# Binder Side Chains Against a GNAT Acetyltransferase

The target is a GNAT family N-acetyltransferase from Pontibacter.

Target sequence: MEAVQTALETEELLLVPLTLEQMENFNENPEKITASLGVKDHTLFNPQPLYNLNSNFILPRLRKASSTDQAYNTRWLAISKDLNRVVADFLIKKGPDEEGEIEIGYGVYPKYERKGWMTKVVAGFLQWAQDQPRITTVMAETAKENISSIKVLQKNGFILSRETEKFFYWRKKVD

Starting binder: MTTEERARKAIGEYLTKDYMELMKEAGSTDVEAVVEALMEVAELAMKRIDLQTVHRIQYLIEQLEEEAKQ

Predicted starting complex, target first:
Amino acid sequence: MEAVQTALETEELLLVPLTLEQMENFNENPEKITASLGVKDHTLFNPQPLYNLNSNFILPRLRKASSTDQAYNTRWLAISKDLNRVVADFLIKKGPDEEGEIEIGYGVYPKYERKGWMTKVVAGFLQWAQDQPRITTVMAETAKENISSIKVLQKNGFILSRETEKFFYWRKKVD
Amino acid sequence: MTTEERARKAIGEYLTKDYMELMKEAGSTDVEAVVEALMEVAELAMKRIDLQTVHRIQYLIEQLEEEAKQ
């Protein structure tokens, strides 16, 4: 694994924003990504909705991004050092805006649920975000029924800031 | 209960041991209808880039389709 690519290393995790070259290969040649990261084969989970997210949302934004903006416009993988496997992914869905706010989306892979990984991944991402002068606040949205995601955010010190009929909106200052 | 409401309940209970019991209560031996409802929720979740919900739904669809082939 290339040390330059890892944006944050914790005791248990490597958090890795994928490069444009890796994202260009994600849908059709995922083995090139696992090889370049040095993780076990067939760890990447890419069902059709995520395949479409790569093509229709991530790649168009990433191709236009400057070199300093790539981490804000790509898919991130969370790698367990002990398992040598990808356990989760996430991305910055919006921002940073002029006030330094970003919004994240995230998901633990199903076989790694209920083992605390997503809590640790969000904690690690917040450590990275604290070091970014462009970021002041991390935001997230949860469906009210998604109890596990609510708990992940609460454990990471997010504060409920707004709600609608179906959704909670969360904020964490990192500046 | 609307299709969206049923699918949201199934996602929230995805990892409970009682999911198959909820399918029985809905009278659903019609796996295709359940899969279609789950796919609709996955599309809504993806519009919000809710990766957790999408991961759960796709895994559940794979399990249901695998069981239906038996």
């Amino acid at each position: 694994m290339e040390a330059v690519q890892t944006a944050l290393e914790t005791e248990e995790l490597l958090l890795v924003p994928l490069t444009l070259e890796q994202m260009e290969n994600f849908n059709e040649n995922p083995e090139k990504i696992t090889a370049s990261l040095g993780v076990k084969d067939h760890t990447l989970f890419n069902p059709q909705p995520l395949y479409n997210l790569n093509s229709n949302f991530i790649l168009p934004r990433l191709r236009k991004a400057s070199s300093t903006d790539q981490a804000y416009n790509t898919r991130w993988l969370a790698i367990s050092k002990d398992l040598n496997r990808v356990v989760a992914d996430f991305l910055i869905k919006k921002g940073p805006d002029e006030e330094g706010e970003i919004e994240i989306g995230y998901g633990v892979y199903p076989k790694y649920e209920r083992k605390g990984w997503m809590t640790k991944v969000v904690a690690g991402f917040l450590q990275w975000a604290q070091d970014q002068p462009r970021i002041t606040t991390v935001m997230a949205e949860t469906a009210k029924e998604n109890i596990s995601s609510i708990k992940v955010l609460q454990k990471n010190g997010f504060i409920l800031s707004r709600e609608t009929e179906k959704f909670f909106y969360w904020r964490k200052k990192v500046d | 209960m609307t299709t969206e409401e049923r699918a949201r309940k199934a996602i929230g209970e995805y990892l409970t041991k009682d999911y198959m019991e909820l399918m029985k209560e809905a009278g659903s031996t019609d796996v295709e209808a359940v899969v279609e409802a789950l796919m609709e929720v996955a599309e809504l979740a993806m519009k919000r880039i809710d990766l957790q919900t999408v991961h759960r739904i796709q895994y559940l669809i794979e399990q249901l389709e695998e069981e239906a082939k038996q």

Every structure and every verdict on binding below was computed, and none was measured in a laboratory.

## The end of helix 4 and the start of helix 3

The first round tested E62Q, on the binder's helix 4, and predicted binding held steady against the incumbent, which was still the starting design. Glu62 had made only a marginal contact with the target's Phe45, and Gln62 made no lasting one. Removing a charge probably mattered little because the side chain had so little to do there. The incumbent stayed as it was.

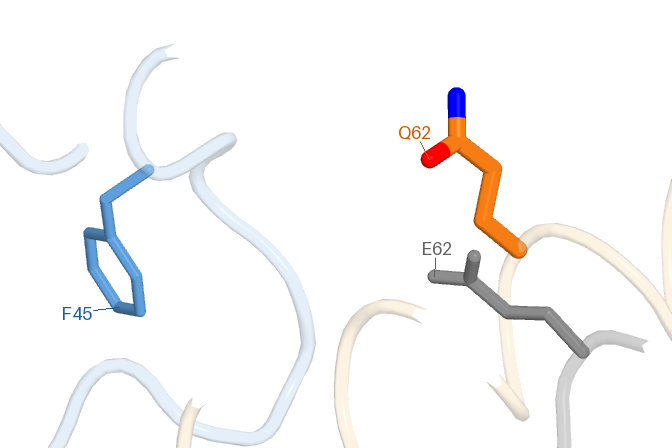
E62Q on the binder, with the old side chain in gray, the new one in orange and the target's Phe45 in blue. The close-ups each come from a single predicted structure, whose polar contacts are dashed; a bond that most other predictions lack is treated as absent in the text.

Next came R48I, on helix 3, and it was probably much tighter than the incumbent, by a large predicted margin. Arg48 had formed a salt bridge with the target's Glu141 and lain against Phe167, while its backbone hydrogen-bonded to Lys93. Ile48 kept the backbone bond and the Phe167 contact but gave up the salt bridge. The binder's Arg8, on helix 1, now paired with Glu141 instead, and also touched Phe167 and hydrogen-bonded to Tyr169. A likely reason for the gain is that a greasy side chain suits Phe167 while Arg8 serves the acid. R48I became the incumbent.

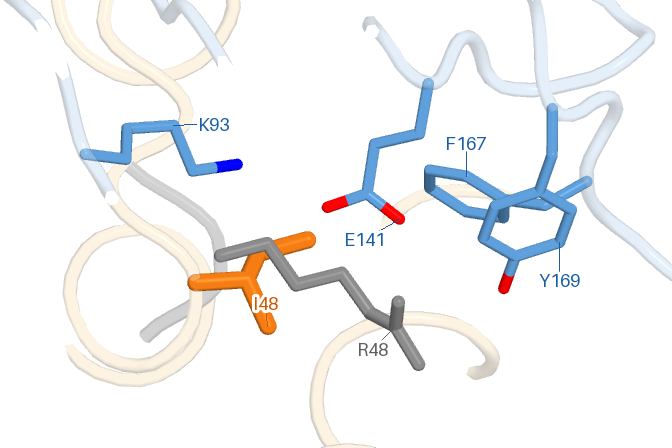
R48I on the binder, shown with the target's Lys93, Glu141, Phe167 and Tyr169.

## Helix 1 over the strands

The following round combined R8N on helix 1 with M39V and A42Y on helix 3, and the predicted effect was strongly unfavorable for binding. In the incumbent, Arg8 held Glu141, Phe167 and Tyr169, Met39 rested on the target's Pro49, and Ala42 only grazed that proline. With all three changed, the model gave no reliable placement for any of the new side chains. Losing the positive charge opposite Glu141 may have contributed, but the round cannot divide the blame. The incumbent was kept.

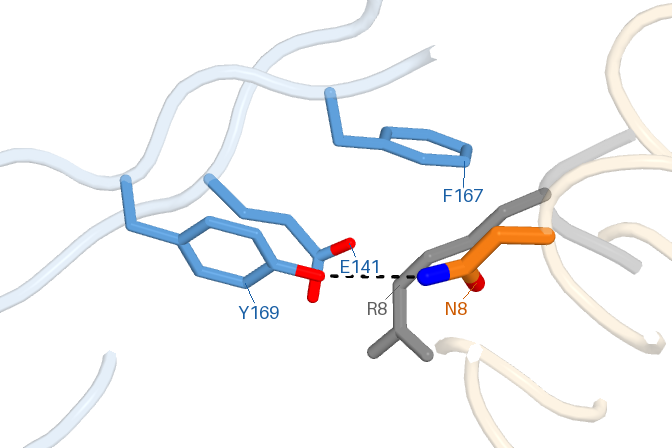
R8N on the binder, shown with the target's Glu141, Phe167 and Tyr169.

Y14W, also on helix 1, was expected to come out level with the incumbent. Neither the tyrosine nor the tryptophan made a lasting contact with the target. Trading one large aromatic ring for another would be expected to change little where neither reaches the partner. The tyrosine remained.

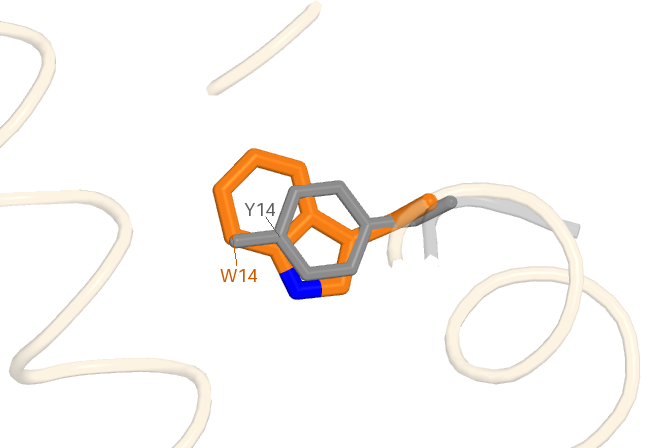
Y14W on the binder, with no target residue close enough to be drawn.

R8N then returned alongside K9D, its helix 1 neighbor, and Q58Y on helix 4. Predicted binding deteriorated against the incumbent. Asn8 still touched Phe167 and hydrogen-bonded to Tyr169, but the salt bridge to Glu141 was gone, and the binder's own Glu4 now sat near that acid, like charge facing like. Asp9 gained a contact with the target's Lys166, and Tyr58 added Pro49 to the Phe45 and Pro47 contacts that Gln58 already had. The unpaired Glu141 is a plausible cost, though three edits moved together. None was carried forward.

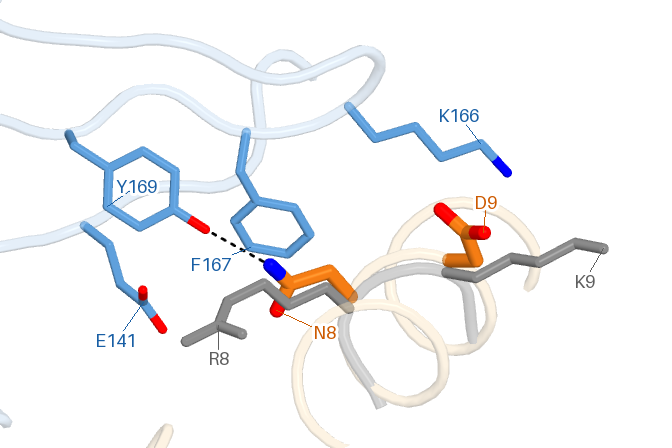
R8N and K9D on the binder, shown with the target's Glu141, Lys166, Phe167 and Tyr169.

## Helix 3 beside Pro49 and Phe167

A42S, on helix 3, was probably indistinguishable from the incumbent in predicted binding. Both alanine and serine brushed the target's Pro49 lightly. Elsewhere, Met39 let go of Pro49 while Gln58 picked it up, and Leu51 exchanged Leu91 for Gly105. Serine is small and uncharged, which may be why the site tolerated it. Ala42 stayed in place.

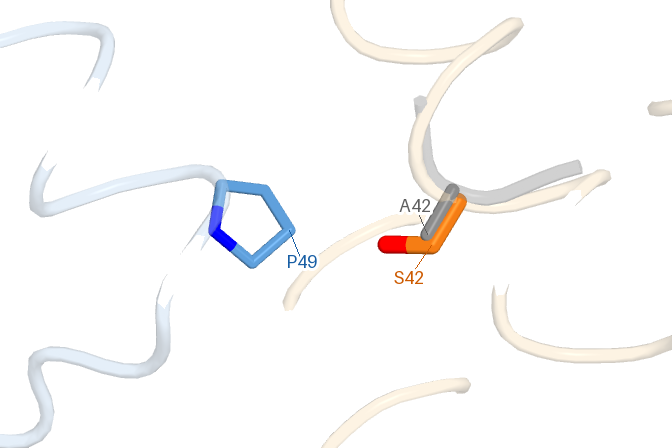
A42S on the binder, shown with the target's Pro49.

I48L revisited the position changed earlier, and its predicted effect was unfavorable for binding. Leu48 kept the backbone hydrogen bond to Lys93 but lost the contact with Phe167. Contacts from Thr16 to Glu145, Val54 to Pro49 and His55 to Phe45 also disappeared. Leucine is as greasy as isoleucine, so polarity cannot be the cause; the difference in side-chain shape may be. Ile48 was retained.

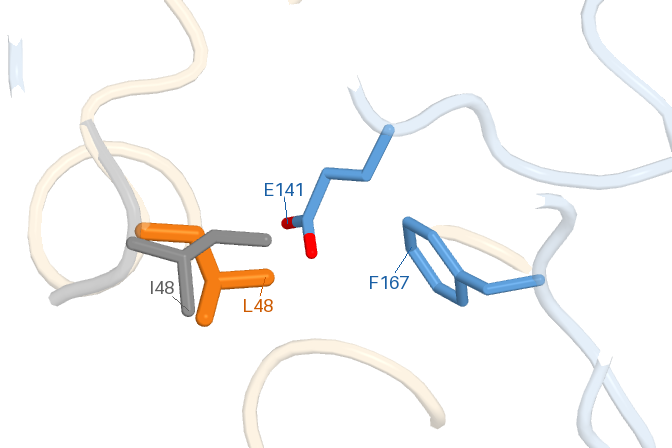
I48L on the binder, shown with the target's Glu141 and Phe167.

## Helix 1 beside the acidic loop

E13D, on helix 1, was expected to come out level with the incumbent. Glu13 had no lasting partner, whereas Asp13 formed a salt bridge with the target's Lys166. Met39 lost its contact with Pro49 at the same time. Opposite charges suit each other, yet the new pair brought no predicted gain here, perhaps because an exposed salt bridge often adds little. The incumbent did not change.

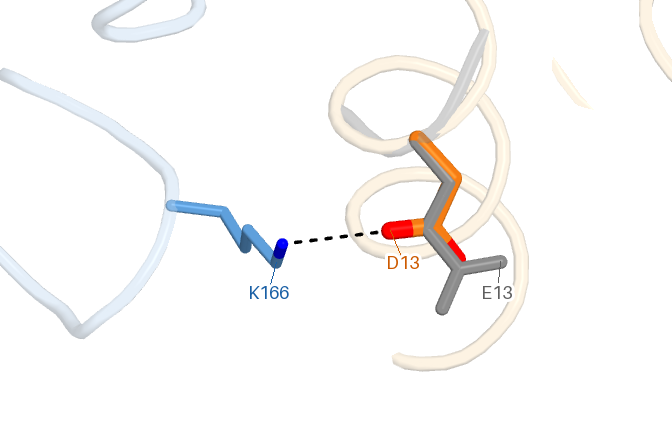
E13D on the binder, shown with the target's Lys166.

With L15K, two positions further along helix 1, predicted binding deteriorated against the incumbent. Leu15 had rested against the target's Glu145 and Asn146. Lys15 only skimmed Glu145 and formed no salt bridge with it, despite the opposite charges. Thr16, Ile48 and His55 each lost a contact as well, although His55 gained one with Asp89. The likeliest cost was the leucine's packing, which the lysine did not replace. Leu15 stayed.

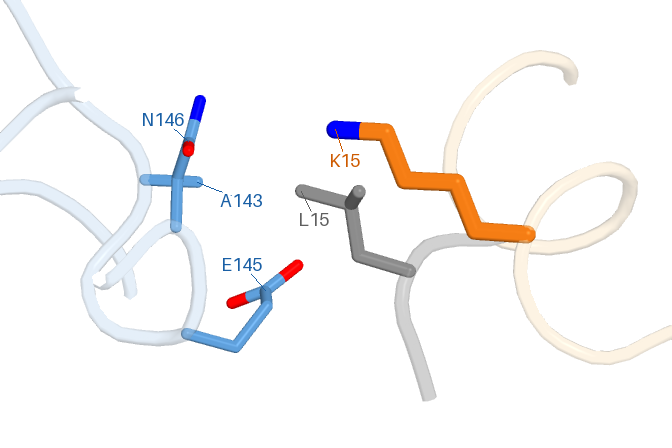
L15K on the binder, shown with the target's Ala143, Glu145 and Asn146.

## Position 46 on helix 3

M46A, on helix 3, was probably tighter than the incumbent, a plain predicted improvement. Met46 had reached the target's Pro49, Leu50 and Leu53, and Ala46 kept only Pro49. Thr16 also lost Glu145, and Ile48 lost Phe167. The contacts do not explain this result, since the better design had fewer of them. Perhaps the long methionine was a poor fit, but that is a guess. M46A joined R48I in the incumbent.

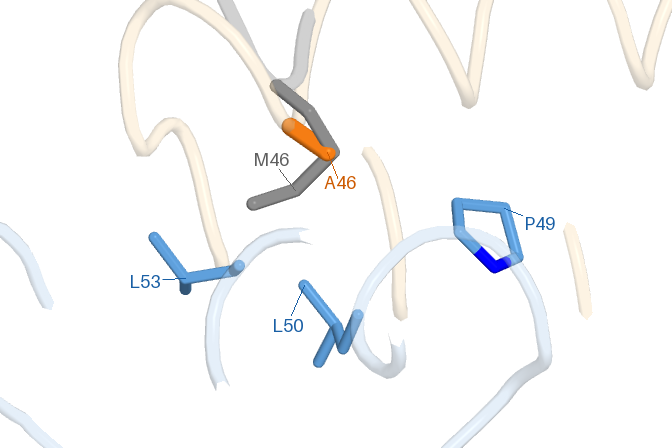
M46A on the binder, shown with the target's Pro49, Leu50 and Leu53.

## Helix 4 from end to middle

Y59N, on helix 4, had a predicted effect that was neutral for binding. Both tyrosine and asparagine rested on the target's Pro110, and with Asn59 in place the side chain of His55 gained a hydrogen bond to the backbone of Val108. The contact with Pro110 evidently did not depend on an aromatic ring, which may be why the change cost nothing. Tyr59 was kept.

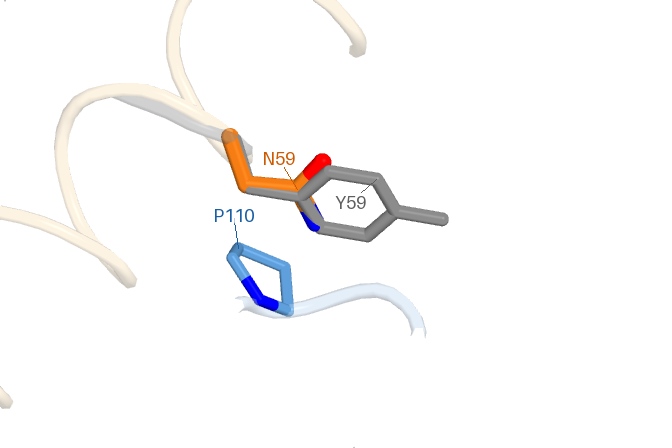
Y59N on the binder, shown with the target's Pro110.

R56V, a little earlier on helix 4, was expected to come out behind the incumbent. Arg56 had formed a salt bridge with the target's Glu113 and hydrogen bonds to Asn146 and Ser148. Val56 kept only a faint contact with Glu113. An uncharged, greasy side chain cannot satisfy such polar partners, which probably accounts for the loss. The arginine stayed.

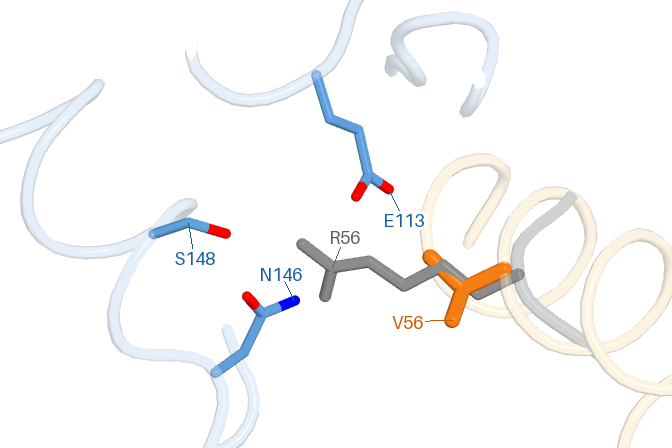
R56V on the binder, shown with the target's Glu113, Asn146 and Ser148.

R56L put a larger greasy side chain at the same place, and predicted binding again deteriorated against the incumbent. Leu56 also did no more than graze Glu113, with the salt bridge and both hydrogen bonds gone. New contacts from Thr16 to Glu145 and from His55 to the Val108 backbone did not make up for it. Extra size was apparently no substitute for polarity and charge. Arg56 remained.

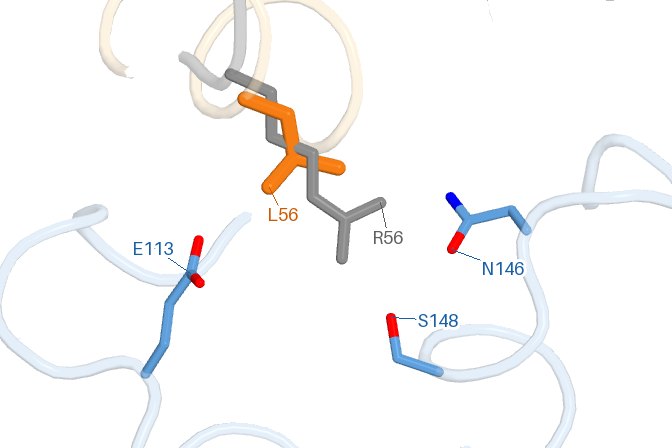
R56L on the binder, shown with the target's Glu113, Asn146 and Ser148.

V54F, also on helix 4, was probably looser than the incumbent. Val54 had lain against the target's Pro49 and Leu50. Phe54 held both and added Pro47, but His55 lost Phe45 and Arg8 now sat close to Lys93, another positive charge. More greasy contact did not help, so the ring may simply have been too bulky for the spot. Val54 was retained.

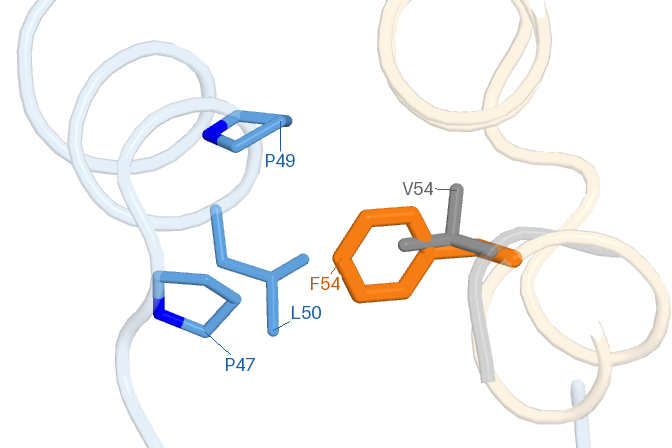
V54F on the binder, shown with the target's Pro47, Pro49 and Leu50.

## Back to helices 1 and 3

R8V tested helix 1's arginine on its own, and the predicted effect was strongly unfavorable for binding. Val8 still touched Phe167 but lost the salt bridge to Glu141 and the hydrogen bond to Tyr169, and Ile11 came away from Phe167 too. Valine can offer neither charge nor a side-chain hydrogen bond, which plausibly explains the size of the drop. Arg8 stayed.

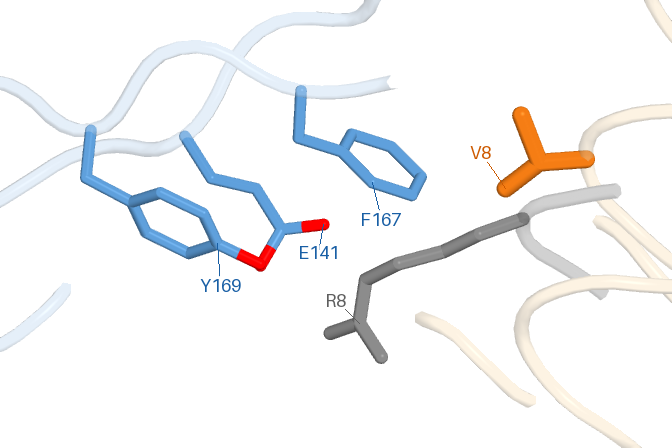
R8V on the binder, shown with the target's Glu141, Phe167 and Tyr169.

A42D, on helix 3, was expected to come out behind the incumbent. Like Ala42, Asp42 rested on Pro49, but Met39 and Glu43 both lost their contacts with that proline. Ile48 regained Phe167, and His55 gained a hydrogen bond to the Val108 backbone. A negative charge against a nonpolar proline is a likely cost, and one that serine had not carried. The alanine was kept.

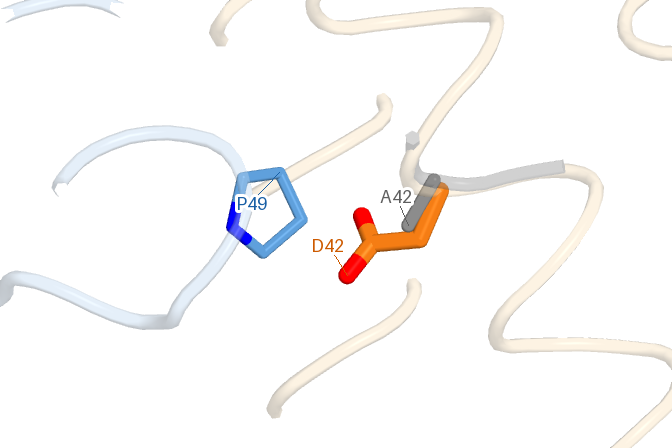
A42D on the binder, shown with the target's Pro49.

A triple edit followed: R8E and L15Q on helix 1 with V54A on helix 4. Predicted binding deteriorated sharply against the incumbent. Arg8 had held Glu141, Phe167 and Tyr169, Leu15 had touched Glu145, and Val54 had covered Pro49 and Leu50; none of the replacements could be placed reliably. Glu8 would set a negative charge against Glu141, a probable part of the problem, but the other edits cannot be cleared. All three were dropped.

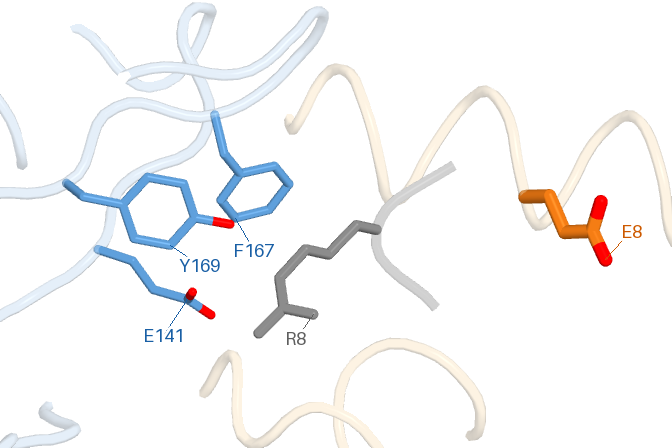
R8E on the binder, laid onto the earlier design's pose, with the target's Glu141, Phe167 and Tyr169.

Another triple joined E13D and L15M on helix 1 to E65R on helix 4, and it was probably tighter than the incumbent. Asp13 again paired with Lys166, Met15 touched Asn146 as well as Glu145, and neither Glu65 nor Arg65 made a lasting contact. Thr16 regained Glu145 and Ile48 regained Phe167, while Arg8 came near Lys93. The longer, still nonpolar methionine may have helped, but it was never tried alone. All three edits were carried forward.

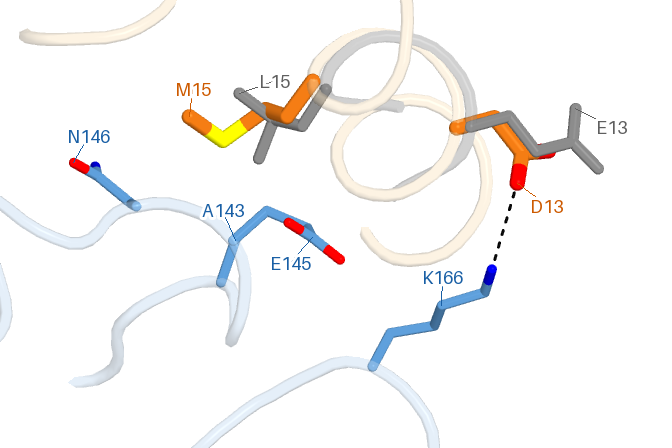
L15M and E13D on the binder, shown with the target's Ala143, Glu145, Asn146 and Lys166.

That design was the overall best, predicted to bind far better than the start. It carries R48I, M46A, E13D, L15M and E65R.

Final binder: MTTEERARKAIGDYMTKDYMELMKEAGSTDVEAVVEALMEVAELAAKIIDLQTVHRIQYLIEQLREEAKQ

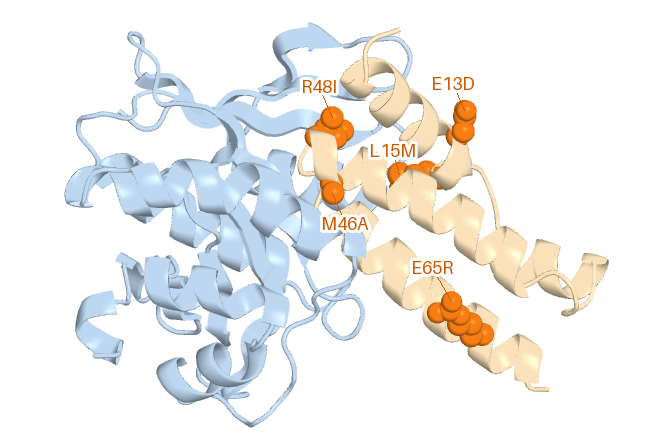
The whole final complex, with the target in pale blue, the binder in pale orange and the side chains that differ from the start as orange spheres.

## What this target wants from a binder

The predictions favor arginine at binder positions 8 and 56. Arg8 answers the target's Glu141 and Tyr169, and Arg56 answers Glu113, Asn146 and Ser148. Greasy replacements fared worse at both, and the rounds with Asn8 or Glu8 also lost ground, though other edits came with them.

Near Phe167, position 48 favors isoleucine over both arginine and leucine. Position 15, beside Glu145 and Asn146, seems to want a nonpolar side chain: lysine did worse, and methionine appeared in the best design, but only in company. Aspartate at 13 can pair with Lys166, but alone it brought no predicted gain.

Around Pro49 and Leu50, modest size is the safer choice. Alanine was favored over methionine at 46, valine over phenylalanine at 54, and position 42 accepted serine but not aspartate. Positions 14, 59 and 62 tolerated the single changes tried.

Ile49, Leu51, Gln52 and His55 hold the middle of the modelled interface and were never varied, so their importance is inferred from contacts alone. The things to avoid are losing the charge partners of Glu141 and Glu113, placing a negative charge against Pro49, and assuming that more contact means tighter predicted binding.